The target is a cytidyltransferase-like domain-containing protein from Streptococcus.

Target sequence: MKINSKTAVTFGRFNYFSKGHIYFFEEILKKWEKLVIVCLENSTSDERLDTSDDLLLNVFYKECDANFEKTLLPITTRLEAINIFAKKYPNRVTVTQGGRPENSPNDFNRCFPVSQFDLVFSKDYSKYFDLLRFEAFEKILERKVIAIHPSKYIHNTEIARLSDKKDMFWPEVWNYYKKKGIRV

Starting minibinder sequence: MRRKTRRQRRENRRKRRKARKFYRILRAQLREARENNGGIYSDEYFDRKQRSLDAQFDAIMEKNA

Modelled complex:
Amino acid sequence: MKINSKTAVTFGRFNYFSKGHIYFFEEILKKWEKLVIVCLENSTSDERLDTSDDLLLNVFYKECDANFEKTLLPITTRLEAINIFAKKYPNRVTVTQGGRPENSPNDFNRCFPVSQFDLVFSKDYSKYFDLLRFEAFEKILERKVIAIHPSKYIHNTEIARLSDKKDMFWPEVWNYYKKKGIRV
Amino acid sequence: MRRKTRRQRRENRRKRRKARKFYRILRAQLREARENNGGIYSDEYFDRKQRSLDAQFDAIMEKNA
């Protein structure tokens, strides 16, 4: 099977770093040799497109802002959790932090140019934001966004374990949160 | 209050048509998310998202009446 010659890049808040995130990253690694994971810091909104009459972008920006209001963990804690995963793929996975691409799209495209990077997201039909962000980011970033569809295992695992939160996480990530006194 | 010109009325109708198109798409996406949820999020979660979408749609429609 041909490995894509570009590097995959994806981004998110990754507030609590779950098995769902890990499954998504491992699905990317089946098709791309290298993956860059950008953990988002809350950035200023000085480069947003004018949205006064654009329902899609108005809804999208509101969802993004609301999501960052709910992001309780410091960026350093979120990066440390993701690095537990990244250490298992030391030559293939890079973890970095960056500003919100909807607030600074030219900076994102400069750091991760289309010629070298494919932008990849999960398309989880159970998550409204996943569906919304494909159309929004293609418009904002003026580039193709590639979908990875989650498997049945991710959905079944989430459903079967809703009453026991620790099963949503790798043991090492769960133990990291416990050690830091973080309640999930 | 200022009277709207014929050009402004045409432009407002165009904006309303565009907003209705996206509203239908976004409502369908929200319905799909609810149908595929599998119990992860409550009905109240989806109701809040629906109310937020409706409110933003209504605001655009009123602004461009």
């Amino acid at each position: 099977m041909k490995i894509n010659s570009k590097t995959a890049v994806t981004f998110g808040r990754f507030n609590y770093f779950s098995k769902g995130h890990i499954y998504f990253f491992e699905e990317i690694l089946k098709k791309w040799e290298k993956l860059v994971i950008v953990c988002l810091e809350n950035s200023t909104s000085d480069e947003r497109l004018d949205t006064s009459d654009d329902l899609l972008l108005n809804v999208f920006y509101k969802e993004c802002d609301a999501n960052f209001e709910k992001t309780l963990l410091p960026i350093t804690t979120r990066l440390e959790a993701i690095n537990i995963f990244a250490k298992k793929y030391p030559n293939r996975v890079t973890v970095t932090q960056g500003g919100r691409p909807e607030n600074s799209p030219n900076d994102f495209n400069r750091c991760f140019p289309v010629s070298q990077f494919d932008l990849v997201f999960s398309k989880d039909y159970s998550k409204y934001f996943d569906l919304l962000r494909f159309e929004a980011f293609e418009k904002i970033l003026e580039r193709k966004v590639i979908a990875i569809h989650p498997s049945k295992y991710i959905h079944n695992t989430e459903i079967a374990r809703l009453s026991d939160k620790k099963d949503m996480f790798w043991p090492e990530v769960w133990n990291y949160y416990k050690k830091k006194g973080i309640r999930v | 209050m200022r009277r709207k010109t014929r050009r402004q009325r045409r432009e407002n109708r165009r904006k309303r048509r565009k907003a209705r198109k996206f509203y239908r798409i976004l409502r369908a996406q929200l319905r799909e998310a609810r149908e595929n949820n599998g119990g992860i999020y409550s009905d109240e979660y989806f109701d809040r998202k629906q109310r937020s979408l409706d409110a933003q749609f209504d605001a655009i429609m009123e602004k461009n009446a």

All structures and outcomes here are computed, so they may differ from what real proteins do.

## Variant 1: L26W and K63H

With L26W and K63H, predicted affinity is lower than for the starting sequence, our first working design. The binder's Leu26, in helix 1, rests against the target's Leu55, Leu56 and Val59, while its Lys63, in helix 2, forms a salt bridge with target Asp53. Tryptophan may crowd the hydrophobic patch, and mostly neutral histidine would weaken the charge pairing. The variant cannot be placed reliably, so its contacts are unknown.

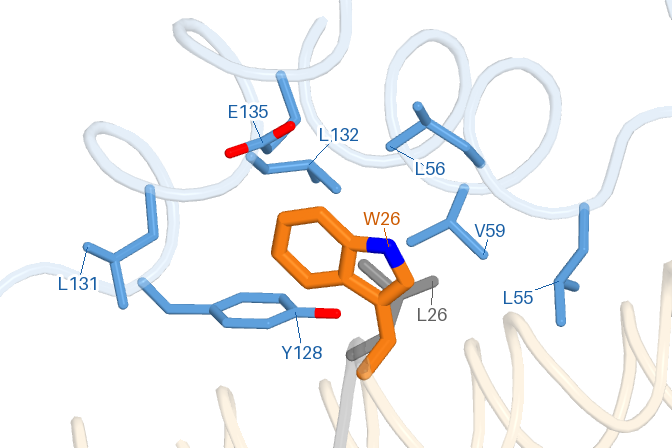
L26W near target Leu55, Leu56 and Val59, with the old side chain gray, the new one orange and target residues blue. The close-ups each come from a single predicted structure, whose polar contacts are dashed; the text counts only contacts that most of the models share.

## Variant 2: L30F and N36F

The modelled interface deteriorates with L30F and N36F, both in helix 1. The binder's Phe30 meets target Tyr128 just as leucine did, but Phe36 keeps only Ser126 of the Tyr125–Ser126 pair that asparagine touched. Binder Leu26 also loses target Val59, suggesting that the larger rings shift the helix.

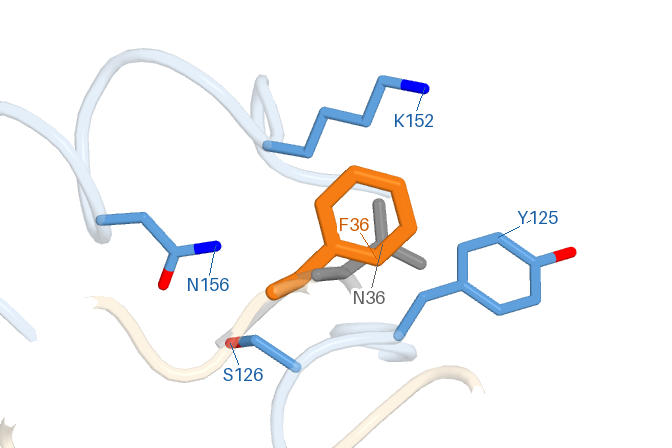
N36F with target Tyr125 and Ser126.

## Variant 3: L26E and I60L

L26E with I60L comes out behind in the prediction, with no dependable binding position. Glutamate would put a charge against the target's Leu55, Leu56 and Val59, which is usually costly. The subtler helix 2 change reshapes a side chain touching target Asp53 and Leu55, and may also contribute.

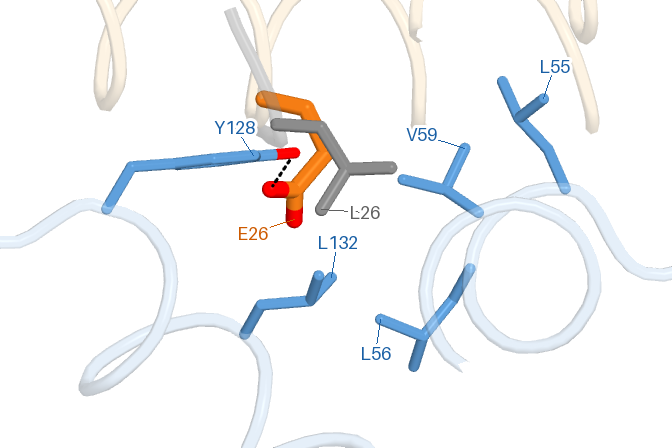
L26E with target Leu55, Leu56 and Val59.

## Variant 4: L26R and L30H

L26R and L30H make the binder far less likely to bind, by the model. Its leucines covered the target's Leu55, Leu56, Val59 and Tyr128. No trustworthy complex emerges, plausibly because charged and polar replacements break up this oily face of helix 1.

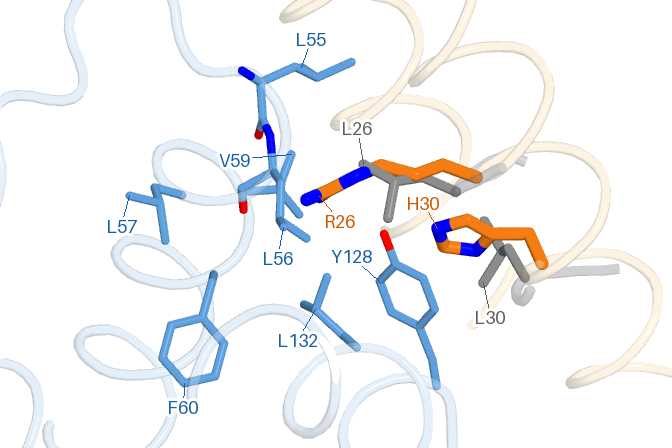
L26R and L30H, overlaid on the working design's pose, near target Leu55, Val59 and Tyr128.

## Variant 5: Y23F and Q56M

The modelled interaction gets weaker with Y23F and Q56M. The binder's Tyr23, in helix 1, touches target Leu55, and its Gln56, in helix 2, lies against target Asn58 and Val59. Both changes remove hydrogen-bonding groups, but neither residue had such a bond to the target, and the variant's placement is too uncertain to explain the loss.

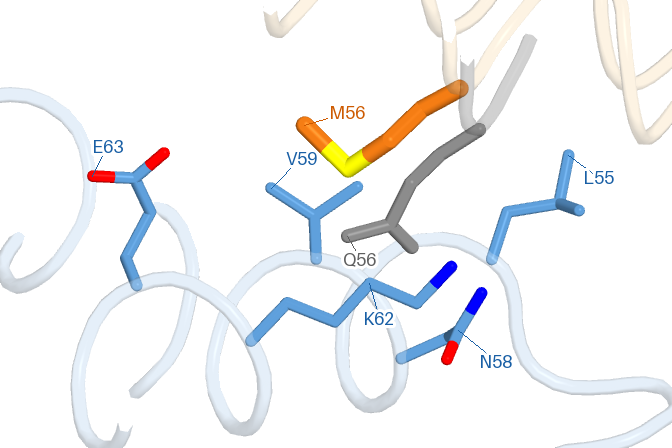
Q56M with target Asn58 and Val59.

## Variant 6: K21A and I40Y

K21A and I40Y leave predicted affinity about the same. Neither binder position, 21 in helix 1 or 40 in the loop, holds a lasting contact with the target before or after. The working design is kept.

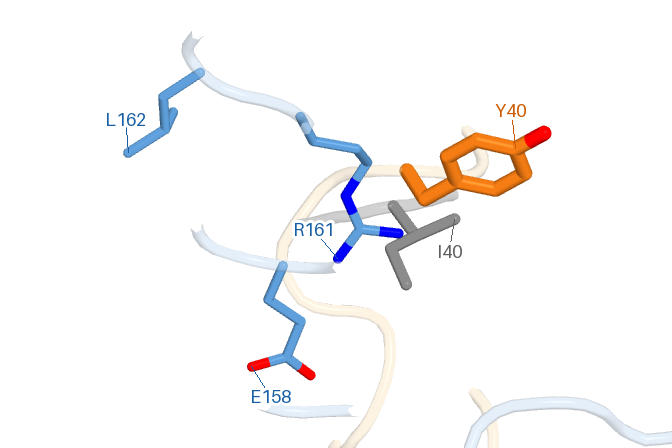
I40Y with target Glu158, Arg161 and Leu162.

## Variant 7: A19K and A33R

Predicted affinity is much lower with A19K and A33R. In helix 1, the binder's Ala19 grazes target Leu55 and its Ala33 sits against target Tyr128. Alanine allows a close approach that long, charged side chains could obstruct, though the model settles on no arrangement that would show this.

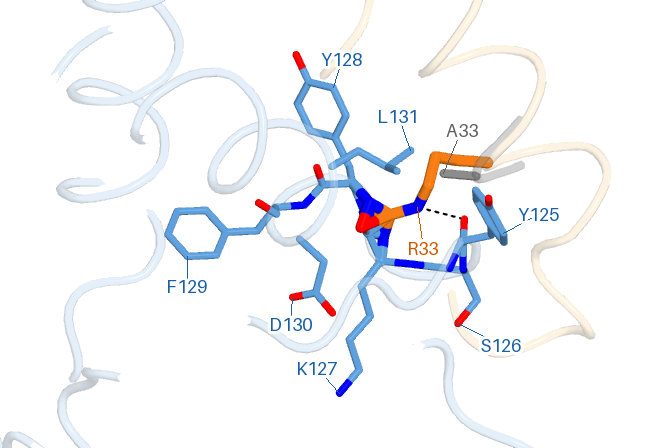
A33R with target Tyr125, Lys127 and Tyr128.

## Variant 8: A33E, I40V, L53F and F57M

The combination of A33E, I40V, L53F and F57M falls far behind in the prediction and has no reliable placement. Both charges have now fared poorly at binder position 33, hinting at limited room beside target Tyr128. However, the binder's Leu53 and Phe57 both meet target Leu55 from helix 2, so reshaping them could matter as much. Position 40 had no stable contact to lose.

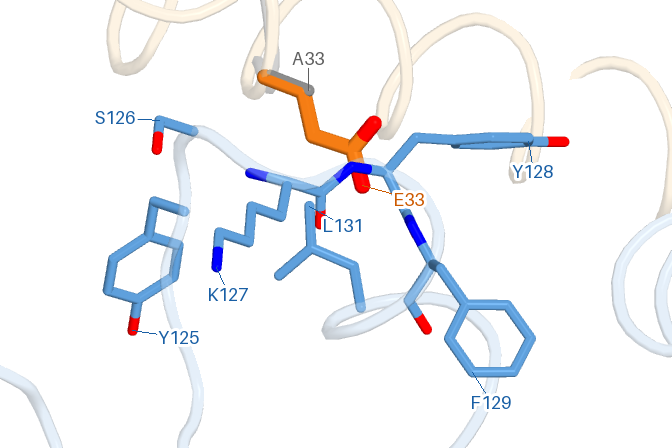
A33E, overlaid on the working design's pose, near target Tyr128.

## Variant 9: Y23T, L26V, L30K and N36T

With Y23T, L26V, L30K and N36T, the modelled interface deteriorates sharply, leaving the binding position unresolved. The shorter residues at 23 and 26 may fall short of the target's Leu55 patch, lysine brings charge to target Tyr128, and threonine alters the contact with target Tyr125 and Ser126. Threonine and valine also favor helices less than leucine does.

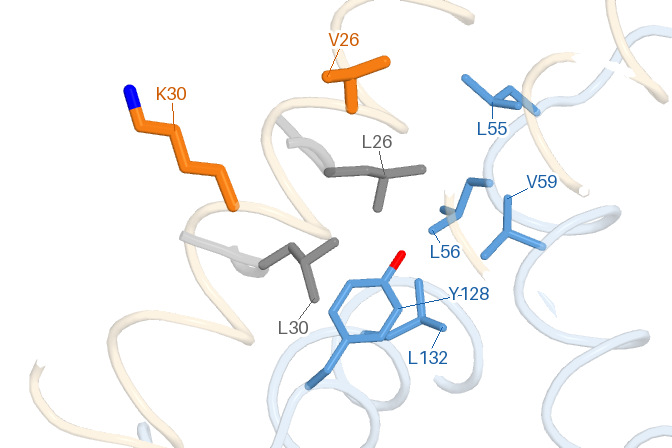
L26V and L30K, overlaid on the working design's pose, near target Leu55, Val59 and Tyr128.

## Variant 10: A19Y and N36H

A binder carrying A19Y and N36H is less likely to bind, by the model. Rings replace a tiny side chain near target Leu55 and a compact amide beside target Tyr125 and Ser126. Either might fit poorly, but the predicted complex is too uncertain to tell.

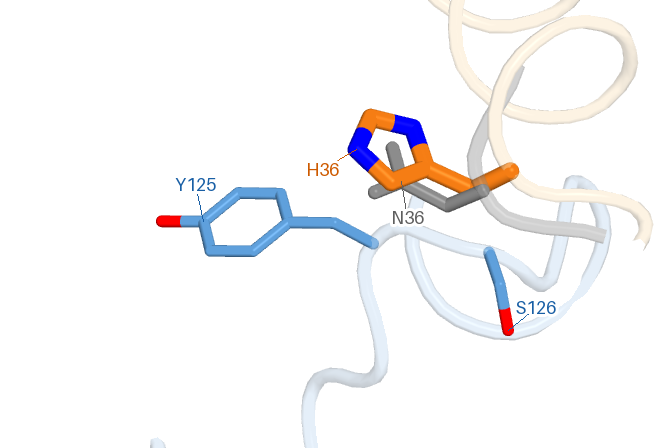
N36H with target Tyr125 and Ser126.

## Variant 11: Y23F, L30K, E32Q and Y41W

Y23F, L30K, E32Q and Y41W give a much weaker modelled interaction and no credible placement. Lysine again replaces the binder's leucine at target Tyr128, making it a reasonable suspect. Yet the other changes also affect the interface: binder Tyr23 meets target Leu55, Glu32 meets target Tyr125, and the loop's Tyr41 brushes target Ser126 and Lys127.

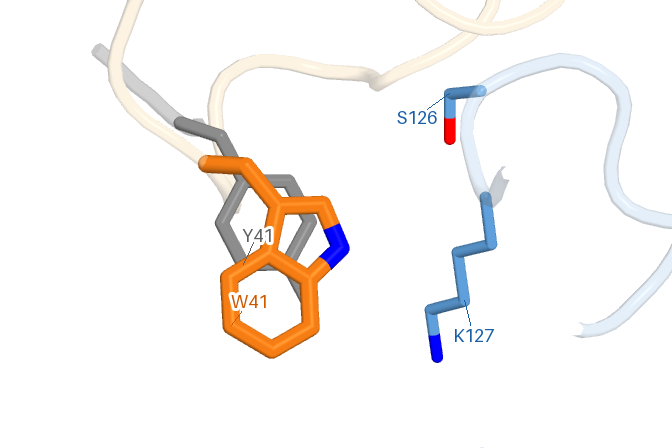
Y41W, overlaid on the working design's pose, near target Ser126 and Lys127.

## Variant 12: I25D, L30Y, E32S and N36Q

Predicted affinity drops with I25D, L30Y, E32S and N36Q. Aspartate may be repelled by target Glu135, which the binder's Ile25 just reaches. The other changes resize the side chains facing target Tyr125, Ser126 and Tyr128. Without a well-defined complex, these causes cannot be separated.

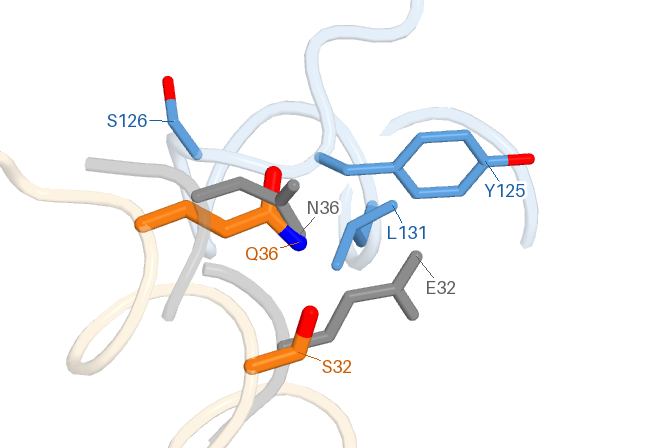
N36Q and E32S with target Tyr125, Ser126 and Leu131.

## Variant 13: K18N and I40Y

K18N with I40Y comes out ahead in the prediction and becomes the working design. The binder's Lys18, in helix 1, lay near the like-charged target Lys139, whereas Asn18 has no persistent contact. Binder Tyr40 now skims target Ile159, and binder Ala33 gains target Lys127. Since the earlier variant with I40Y was level, relief of repulsion is a plausible contributor, though K18N is not tested alone.

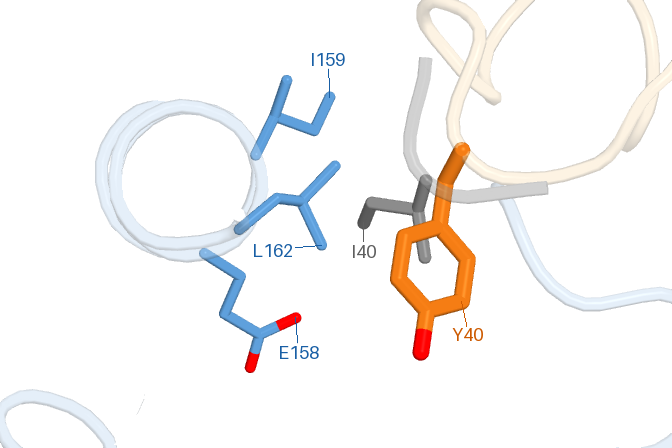
I40Y with target Glu158, Ile159 and Leu162.

## Variant 14: N18K, F22Q, E32I and Y41F

The modelled interaction gets stronger with N18K, F22Q, E32I and Y41F, and all are carried forward. The binder's restored Lys18 is again near target Lys139 but now forms a salt bridge with target Asp54, which may offset the repulsion. In helix 1, Phe22 touched target Leu56, while Gln22 lies against Leu55 and hydrogen-bonds to its backbone and to Asp54.

Binder Ile32 keeps glutamate's contacts with target Tyr125 and Leu131, probably suiting them better, and Phe41 lightly touches target Ser126. Binder Lys49 gains target Tyr128, although Leu26 loses target Val59 and Gln29 loses a hydrogen bond to the target's Leu131 backbone.

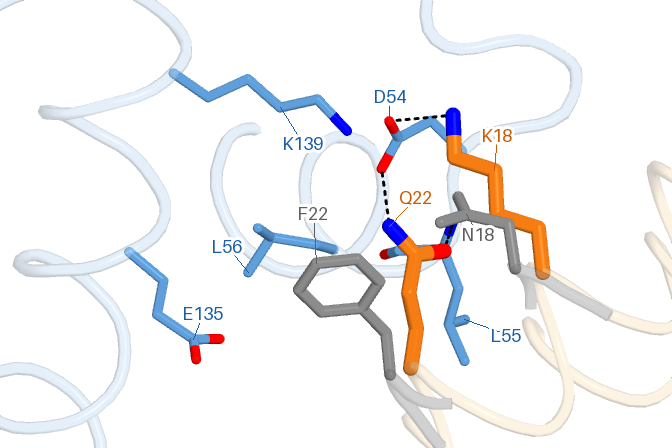
F22Q and N18K with target Asp54, Leu55, Leu56 and Lys139.

## Variant 15: Y23H, Q29E, K49F and I60V

Y23H, Q29E, K49F and I60V come out level in the prediction and are not kept. The binder's His23 and Val60 preserve the old contacts. In helix 2, its Phe49 adds target Phe129 and Leu132 but gives up lysine's salt bridge to Glu63. In helix 1, its Glu29 loses target Tyr128 and Leu131 and sits near the like-charged Glu135.

Elsewhere, binder Leu26 gains a backbone hydrogen bond to target Tyr128, while binder Lys18 loses its salt bridge. Gains and losses may roughly cancel.

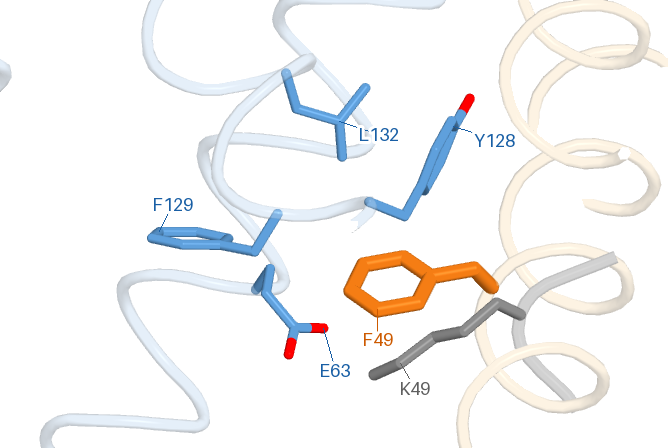
K49F with target Glu63, Tyr128, Phe129 and Leu132.

## Variant 16: Q22V and L30I

Predicted affinity is higher with Q22V and L30I, and both are kept. The binder's Val22 trades glutamine's hydrogen bonds for nonpolar contact with target Leu55 and Leu56, while Ile30 stays against target Tyr128. Binder Leu26 gains target Val59 and Leu132, and binder Ile25 settles against target Glu135. This reseating seems to outweigh the loss of binder Lys18's salt bridge and of the contacts from binder Tyr23 and Leu26 to target Leu55.

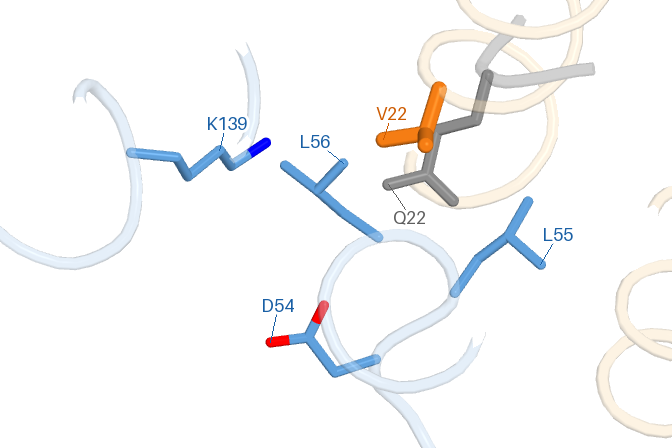
Q22V with target Asp54, Leu55 and Leu56.

## What the predictions favor

Variant 16 is the best design overall, with a confidently modelled interface and much higher predicted affinity than the start. Its net changes are F22V, L30I, E32I, I40Y and Y41F.

Final sequence: MRRKTRRQRRENRRKRRKARKVYRILRAQIRIARENNGGYFSDEYFDRKQRSLDAQFDAIMEKNA

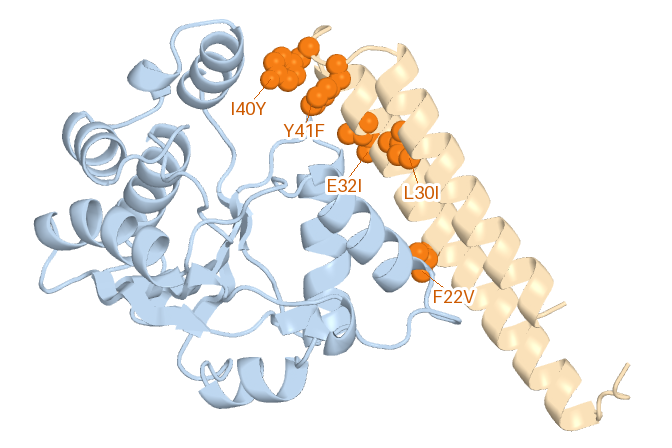
The final complex, with the target pale blue, the binder pale orange and side chains that differ from the start as orange spheres.

Changes always came in groups, so preferences at single positions are inferences. The predictions favor a hydrophobic core, with the binder's Val22, Leu26, Leu53, Phe57 and Ile60 covering the target's Leu55, Leu56, Val59 and Leu132. At the target's Tyr125–Leu131 stretch, they favor leucine or isoleucine at binder position 30, isoleucine at 32, a small alanine at 33, and the amides Gln29 and Asn36.

Around this core, the favored design pairs opposite charges: binder Lys15 and Lys63 with target Asp53, which also hydrogen-bonds to binder Asn64, and binder Lys49 with target Glu63. Positions 18, 21 and 40 appear more tolerant. The predictions argue against charged or aromatic residues at binder positions 26 and 30, shortening Leu26, enlarging Ala19 or Ala33, replacing Asn36, and placing acidic side chains near target Glu135.